Substitutions in a minibinder against ribosomal protein uS19

A tyrosine on a strand of the target offered both an aromatic ring to pack against and a hydroxyl for hydrogen bonding. The target was small ribosomal subunit protein uS19 from Candidatus Vidania fulgoroideae, and the binder was a helical miniprotein of 81 residues. All structures and binding changes described here were predicted by a computational model, and none was observed experimentally.

Target sequence: MKFCDFKLLKKINNYYEGKIKFIKTWSRSSTILPKFVGLTIFVHNGKKHIPVYVSENMIGYKIGEFSHTKISPKHKK

Starting binder sequence: SMEEILREIKRILRRMKRLVKLLEDEPVYRNAYEKMKELVRMYEKERDEEMLRSIRRASRDLLRDIEKAVERKKEEEEENQ

Computed backbone of the complex, before any changes:
Amino acid sequence: MKFCDFKLLKKINNYYEGKIKFIKTWSRSSTILPKFVGLTIFVHNGKKHIPVYVSENMIGYKIGEFSHTKISPKHKK
Amino acid sequence: SMEEILREIKRILRRMKRLVKLLEDEPVYRNAYEKMKELVRMYEKERDEEMLRSIRRASRDLLRDIEKAVERKKEEEEENQ
């Protein structure tokens, strides 16, 4: 079962409705869904929120995989 | 080296600006380009290195998506001939 935080989904809807200007989330384990594509989401990297542009090829991965720290850790799927 | 990163991002943004004009029927690319410009303005106020490096990665990925979309559009036009 793929997980996506309901609070993140709500923030994305609020963004499309114009209620918020930026999407911030702490939910690094949320799965990237098609409706995320083209958005920039601020994702916490353990220290602070980092902007992550969502591309189509990122669908199905956990969004936290793209919120890297300053030290370039080895990337795994 | 933050100044070098910012120069790269601005170069990427200039190329995006030109290419997005070729994709006017797909507003997702223009909207993402405008958001990227907004992120750069935020960096210029906050001067956060991690933010700048993330903007660079994001701009590289967006440019790649825009370039692919332009290529798909050119292929569609060739097939219609």

In the starting model, the binder's third helix surrounded that tyrosine, target Y53, with A58, D61, L62 and D65. Its second helix laid E38, L39 and M42 across a patch formed by target F22, F42 and P51, while binder D48 and E50 formed salt bridges with target K48. Each candidate was made from the template, meaning the best design up to that point, and was compared with it.

1. L to R at position 62, in the third helix, ranked far lower than the template. The leucine had rested against target Y53, and with arginine the model could not place the binder reliably. A long, charged side chain was probably a poor replacement for a compact hydrocarbon beside the ring.

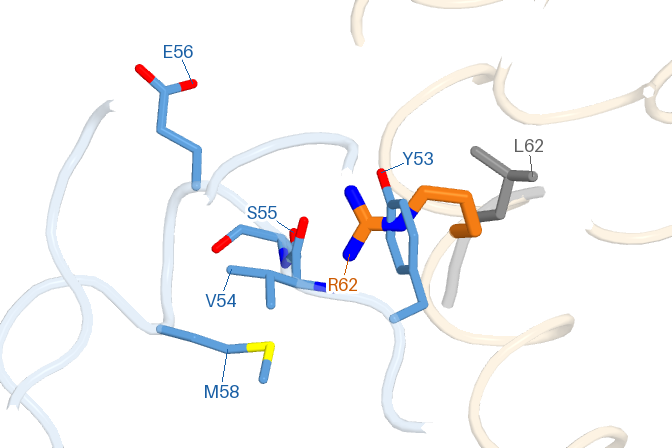
L to R at position 62, overlaid on the template's pose, with the old side chain in gray, the new one in orange and target Y53, V54, S55, E56 and M58 in blue. Dashes in these pictures mark polar contacts in a single prediction; the text goes by what most predictions agree on, which may be fewer bonds.

2. With L to M at position 39 and E to N at position 49, the modelled interface deteriorated sharply. In the second helix, M39 kept the leucine's contacts with target F42 and P51 and added T40. Position 49, in the third helix, had no consistent contact in either form. The contacts did not explain the decline, and neither substitution was tested alone.

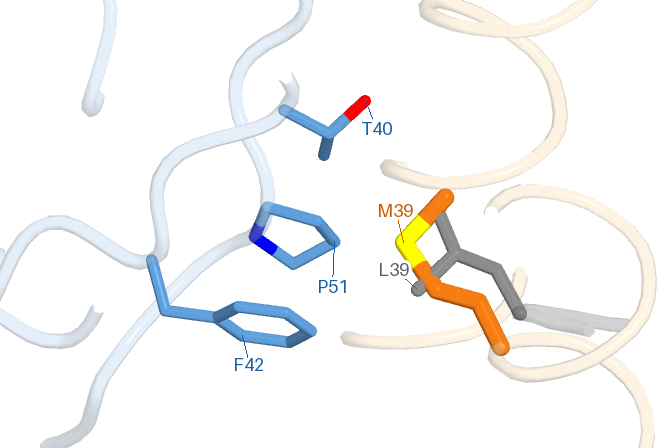
L to M at position 39, beside target T40, F42 and P51.

3. E to W at position 38, together with L to F at position 62, was predicted to diminish binding greatly. Binder E38, in the second helix, had lain against target F22, and L62 against target Y53. The candidate had no dependable bound arrangement. Aromatic rings often pair well, but one or both of these may have been too bulky.

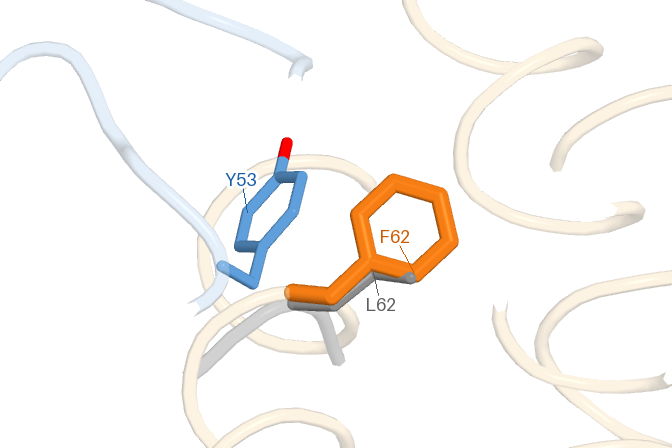
L to F at position 62, next to target Y53.

4. The candidate with E to R at position 50, early in the third helix, ranked far lower. The glutamate had formed a salt bridge with target K48, hydrogen-bonded to the backbone of target K70 and packed against both lysines. With arginine, the binder's placement became uncertain, plausibly because the reversed charge turned attraction into repulsion.

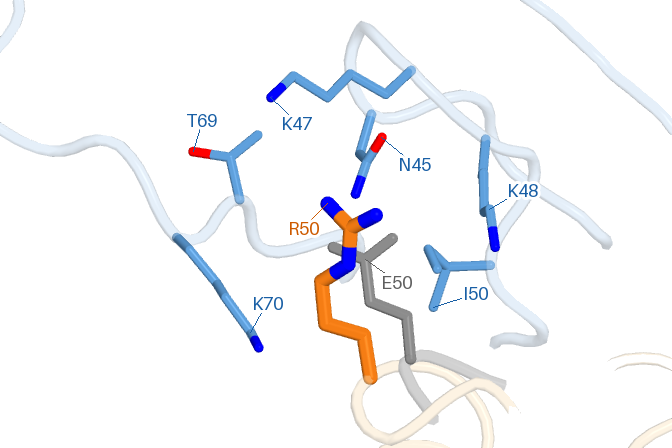
E to R at position 50, among target N45, K47, K48, I50, T69 and K70.

5. The modelled interface deteriorated severely after L to R at position 39. Leucine had covered target F42 and P51, whereas the arginine candidate yielded no trustworthy complex. Burying a charge against these nonpolar side chains would probably cost hydration without supplying a compensating partner.

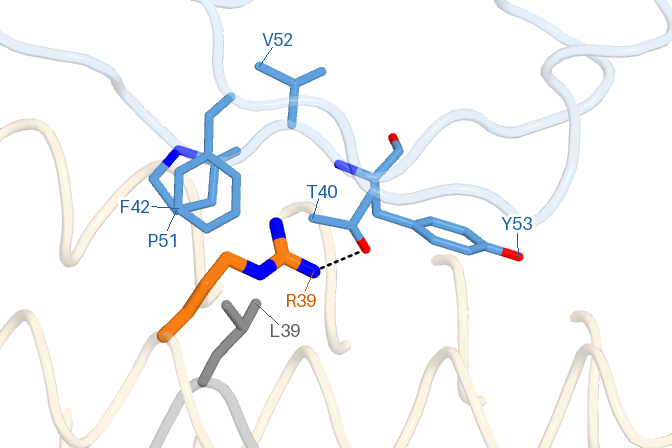
L to R at position 39, with target T40, F42, P51, V52 and Y53.

6. A to K at position 32 and E to N at position 50 together ranked far lower. Binder A32, in the second helix, had only grazed target G38 and Y53, while E50 had paired with target K48. No clear binding geometry emerged. Lysine may have crowded a narrow gap, and neutral asparagine could not have kept the salt bridge, but their effects were not separated.

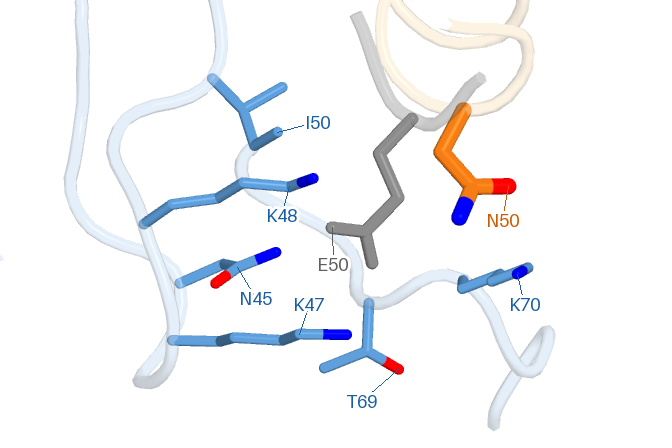
E to N at position 50, overlaid on the template's pose near target K47, K48, I50 and K70.

7. L to M at position 62 was predicted to diminish binding. Methionine still lay against target Y53, as leucine had, so no lost partner accounted for the result. The branched, less flexible leucine may simply have fitted the ring better, although methionine cost less than arginine had.

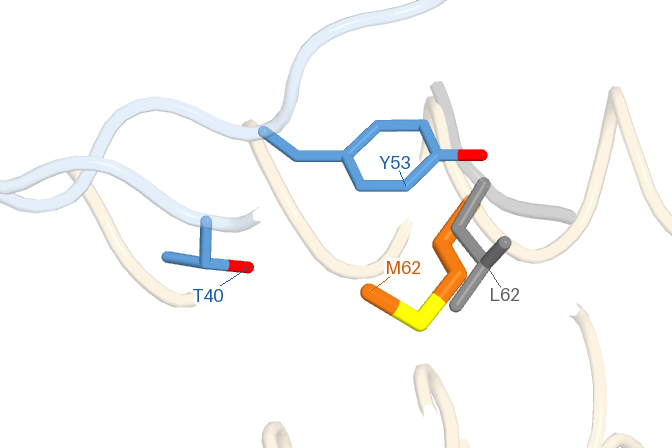
L to M at position 62, beside target T40 and Y53.

8. Combining E to R at position 38 with L to M at position 62 made the modelled interface deteriorate greatly. The original residues had touched target F22 and Y53, respectively, and the candidate could not be positioned with confidence. Because M62 alone had done less harm, R38 probably added to the loss, perhaps by bringing positive charge toward a lysine-rich target.

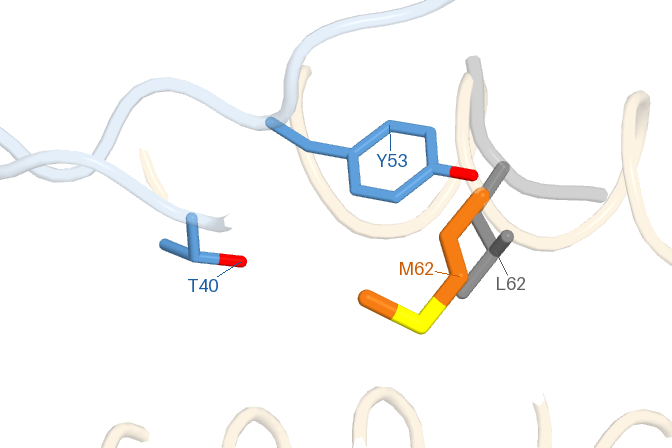
L to M at position 62, one of the paired substitutions, with target T40 and Y53.

9. A to N at position 58, in the third helix, was predicted to boost binding. Alanine had only packed against target Y53. Asparagine hydrogen-bonded to the backbone of target P51 and Y53 and packed against V52 and Y53, while binder K35 gained a contact with target T40. An amide can both donate and accept hydrogen bonds, which likely suited the exposed backbone of this strand. The candidate became the template.

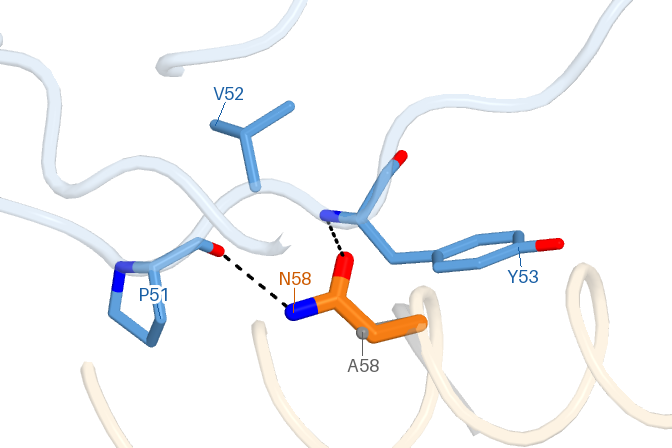
A to N at position 58, alongside target P51, V52 and Y53.

10. E to Y at position 50 ranked lower than the new template. Tyrosine reached target I50, T69, K70 and I71 but gave up the salt bridge with target K48. Binder E38 also lost its packing against target F22, as did binder R57 against target H68. The broader local contact apparently did not make up for these losses.

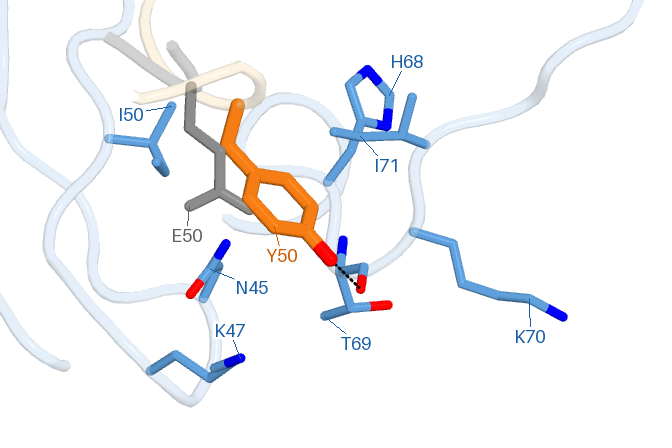
E to Y at position 50, near target I50, H68, T69, K70 and I71.

11. With K to M at position 35, in the second helix, the modelled interface improved. Lysine had hydrogen-bonded to the backbone of target K21 and touched T40. Methionine dropped that bond, kept T40 and added target F22, so a nonpolar chain seemed the better match for this aromatic patch. Binder R57 no longer packed against target H68, yet the candidate became the template, carrying M35 along with N58.

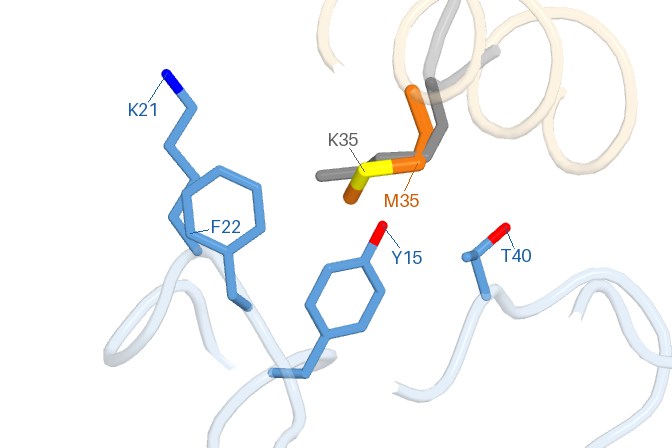
K to M at position 35, with target Y15, K21, F22 and T40.

12. E to R at position 50, paired with N to A at position 58, was predicted to diminish binding sharply. The substitutions removed both the acid that paired with target K48 and the amide that bonded to the backbone of target P51 and Y53. The model found no convincing placement. Both probably contributed, since earlier single substitutions had favored E50 over R50 and N58 over A58.

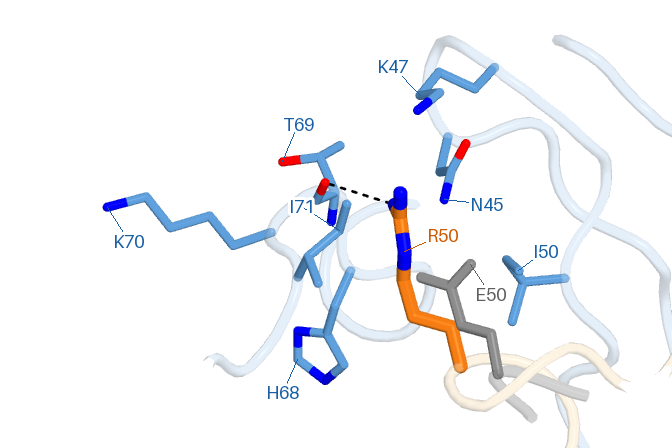
E to R at position 50, beside target K47, I50, H68, K70 and I71.

13. The candidate carrying R to E at position 15 and D to I at position 61 ranked higher. In the third helix, I61 kept the aspartate's contact with target Y53 and extended to target M58, a plausible hydrophobic gain. Position 15, in the first helix, made no lasting contact before or after, though its new negative charge might have complemented the basic target at a distance. Neither effect was isolated, and both substitutions entered the template.

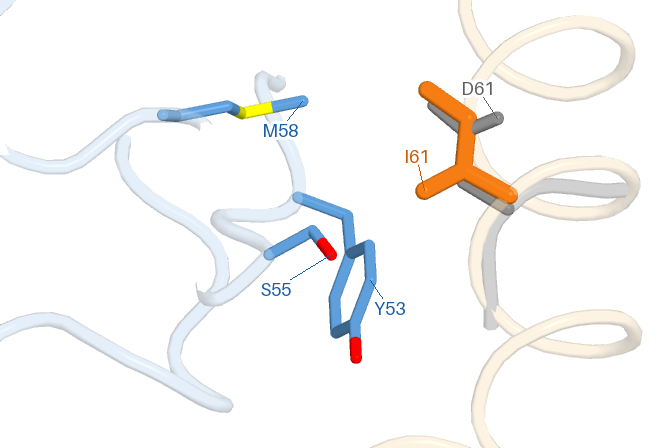
D to I at position 61, next to target Y53, S55 and M58.

14. A to L at position 32 caused a large deterioration of the modelled interface. Alanine had sat just within reach of target G38 and Y53, and leucine left the binding mode unresolved. Together with the earlier candidate containing K32, this suggested that there was little room here. A light contact did not necessarily mark a cavity that could be filled.

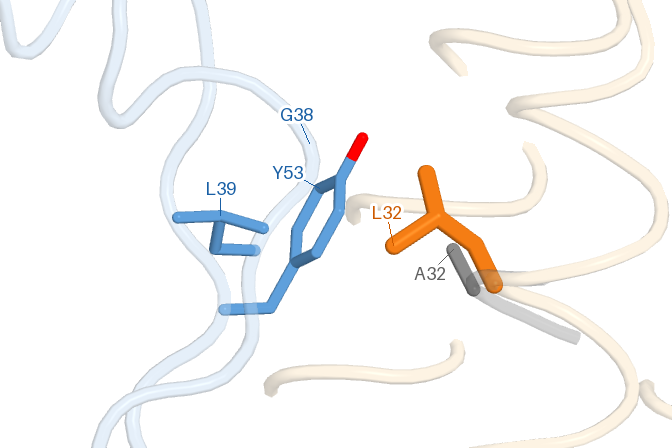
A to L at position 32, with target G38, L39 and Y53.

15. S to A at position 54 and N to I at position 58, both in the third helix, were predicted to diminish binding. A54 touched target P51 just as serine had. I58 lay along target P51, V52 and Y53, but its side chain could not hydrogen-bond to their backbone. That loss was the likelier cause, although a contribution from A54 could not be excluded.

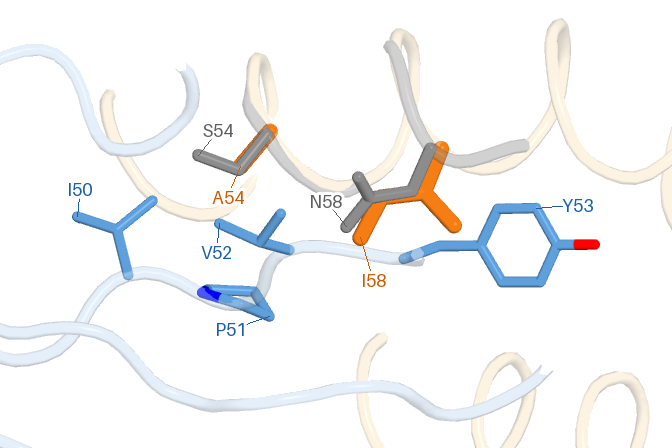
N to I at position 58 and S to A at position 54, along target I50, P51, V52 and Y53.

16. N to M at position 58 ranked far lower. Methionine contacted target P51, V52 and Y53 without the asparagine's backbone hydrogen bonds, and binder I61 lost touch with target M58. This single substitution supported the inference that the target strand was better served by a short polar partner than by added hydrophobic bulk.

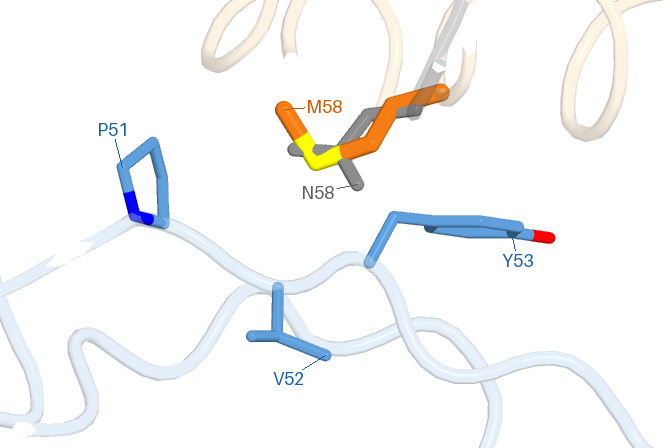
N to M at position 58, facing target P51, V52 and Y53.

17. The modelled interface deteriorated greatly with L to F at position 39 and M to Y at position 42, both in the second helix. F39 kept target F42 but exchanged P51 for T40. Y42 made no stable contact, whereas methionine had spanned target F22 and F42. Binder M35 gained target Y15, but both it and E38 lost target F22. One or both rings may have displaced the helix from this patch.

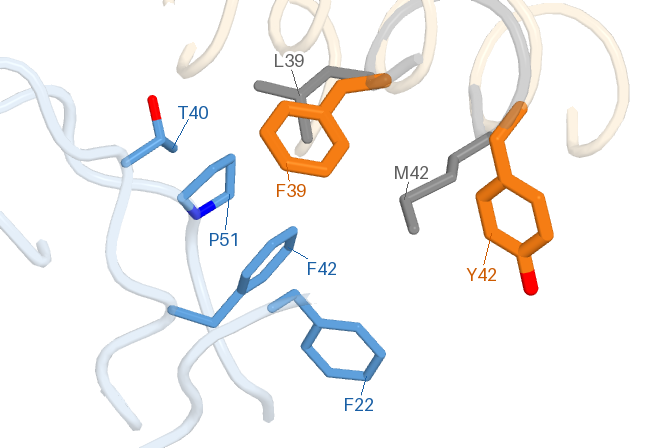
L to F at position 39 and M to Y at position 42, with target F22, T40, F42 and P51.

18. L to F at position 39, with R to K at position 57, was predicted to diminish binding severely. F39 added target T40 to the leucine's contacts, while K57, in the third helix, kept a hydrogen bond to target H68 without the packing that arginine made in this template. Binder A32 gained packing against target Y53, but binder M35, E38 and M42 lost target T40, F22 and F42, respectively. Both F39 candidates thus disturbed neighboring contacts, which pointed to excess bulk without proving it.

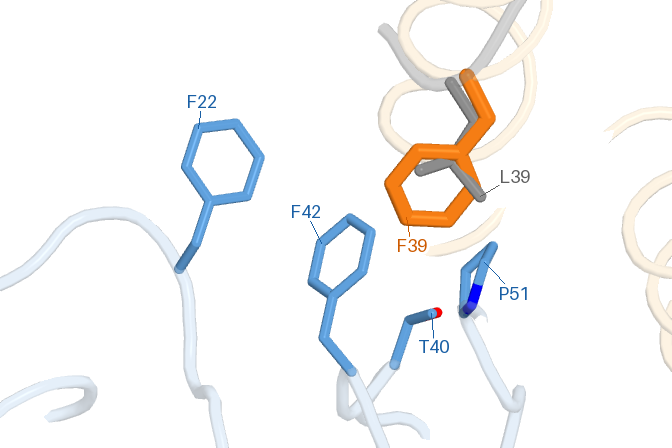
L to F at position 39, among target F22, T40, F42 and P51.

19. K to E at position 45 and N to I at position 58 ranked far lower together. Binder K45, in the second helix, had made no regular target contact, whereas N58 had bonded to the backbone of target P51 and Y53. No reliable complex was obtained. Losing those bonds probably mattered, but the contacts did not explain why the drop exceeded that of the earlier I58 candidate.

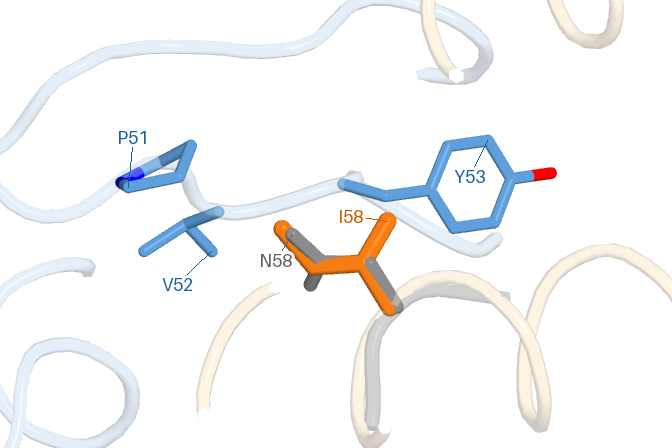
N to I at position 58, overlaid on the template's pose beside target P51, V52 and Y53.

The best design was candidate 13, which ranked far higher than the starting binder and had a confidently predicted interface. It carried R to E at position 15, K to M at position 35, A to N at position 58 and D to I at position 61.

Final binder sequence: SMEEILREIKRILREMKRLVKLLEDEPVYRNAYEMMKELVRMYEKERDEEMLRSIRRNSRILLRDIEKAVERKKEEEEENQ

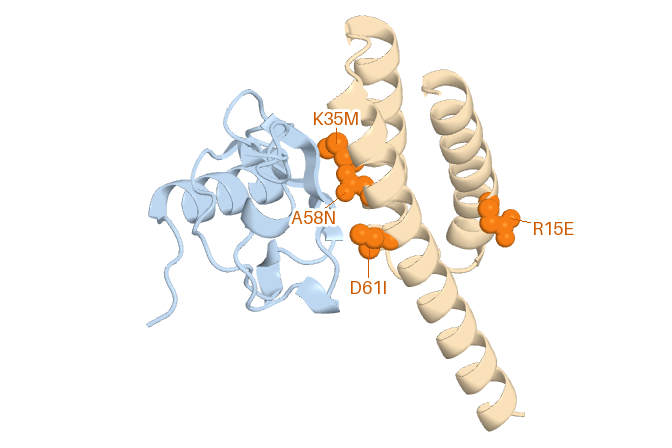
The whole final complex, with the target in pale blue, the binder in pale orange and the side chains that differ from the start as orange spheres.

Overall, the predictions favored a binder that met the target's P51 to Y53 strand with both hydrogen bonds and close packing. Asparagine at binder position 58 supplied the backbone bonds. I61 and L62 provided branched nonpolar surfaces around target Y53, although I61 was only tested together with E15. Binder D65, never varied, hydrogen-bonded to target Y53 and S55. Over target F22, T40, F42 and P51, the preferred side chains were nonpolar and nonaromatic, namely M35, L39 and M42, with E38 alongside. Near target K48, the predictions favored an acid at position 50, accompanied by the unchanged D48.

The changes to avoid, by these predictions, were arginine at positions 39, 50 or 62, methionine at 62, loss of the acid at 50, a large side chain at 32 and a hydrophobic replacement for N58. Aromatic residues at positions 38, 39, 42 and 62 were tried only in paired substitutions, but every candidate containing one ranked far lower.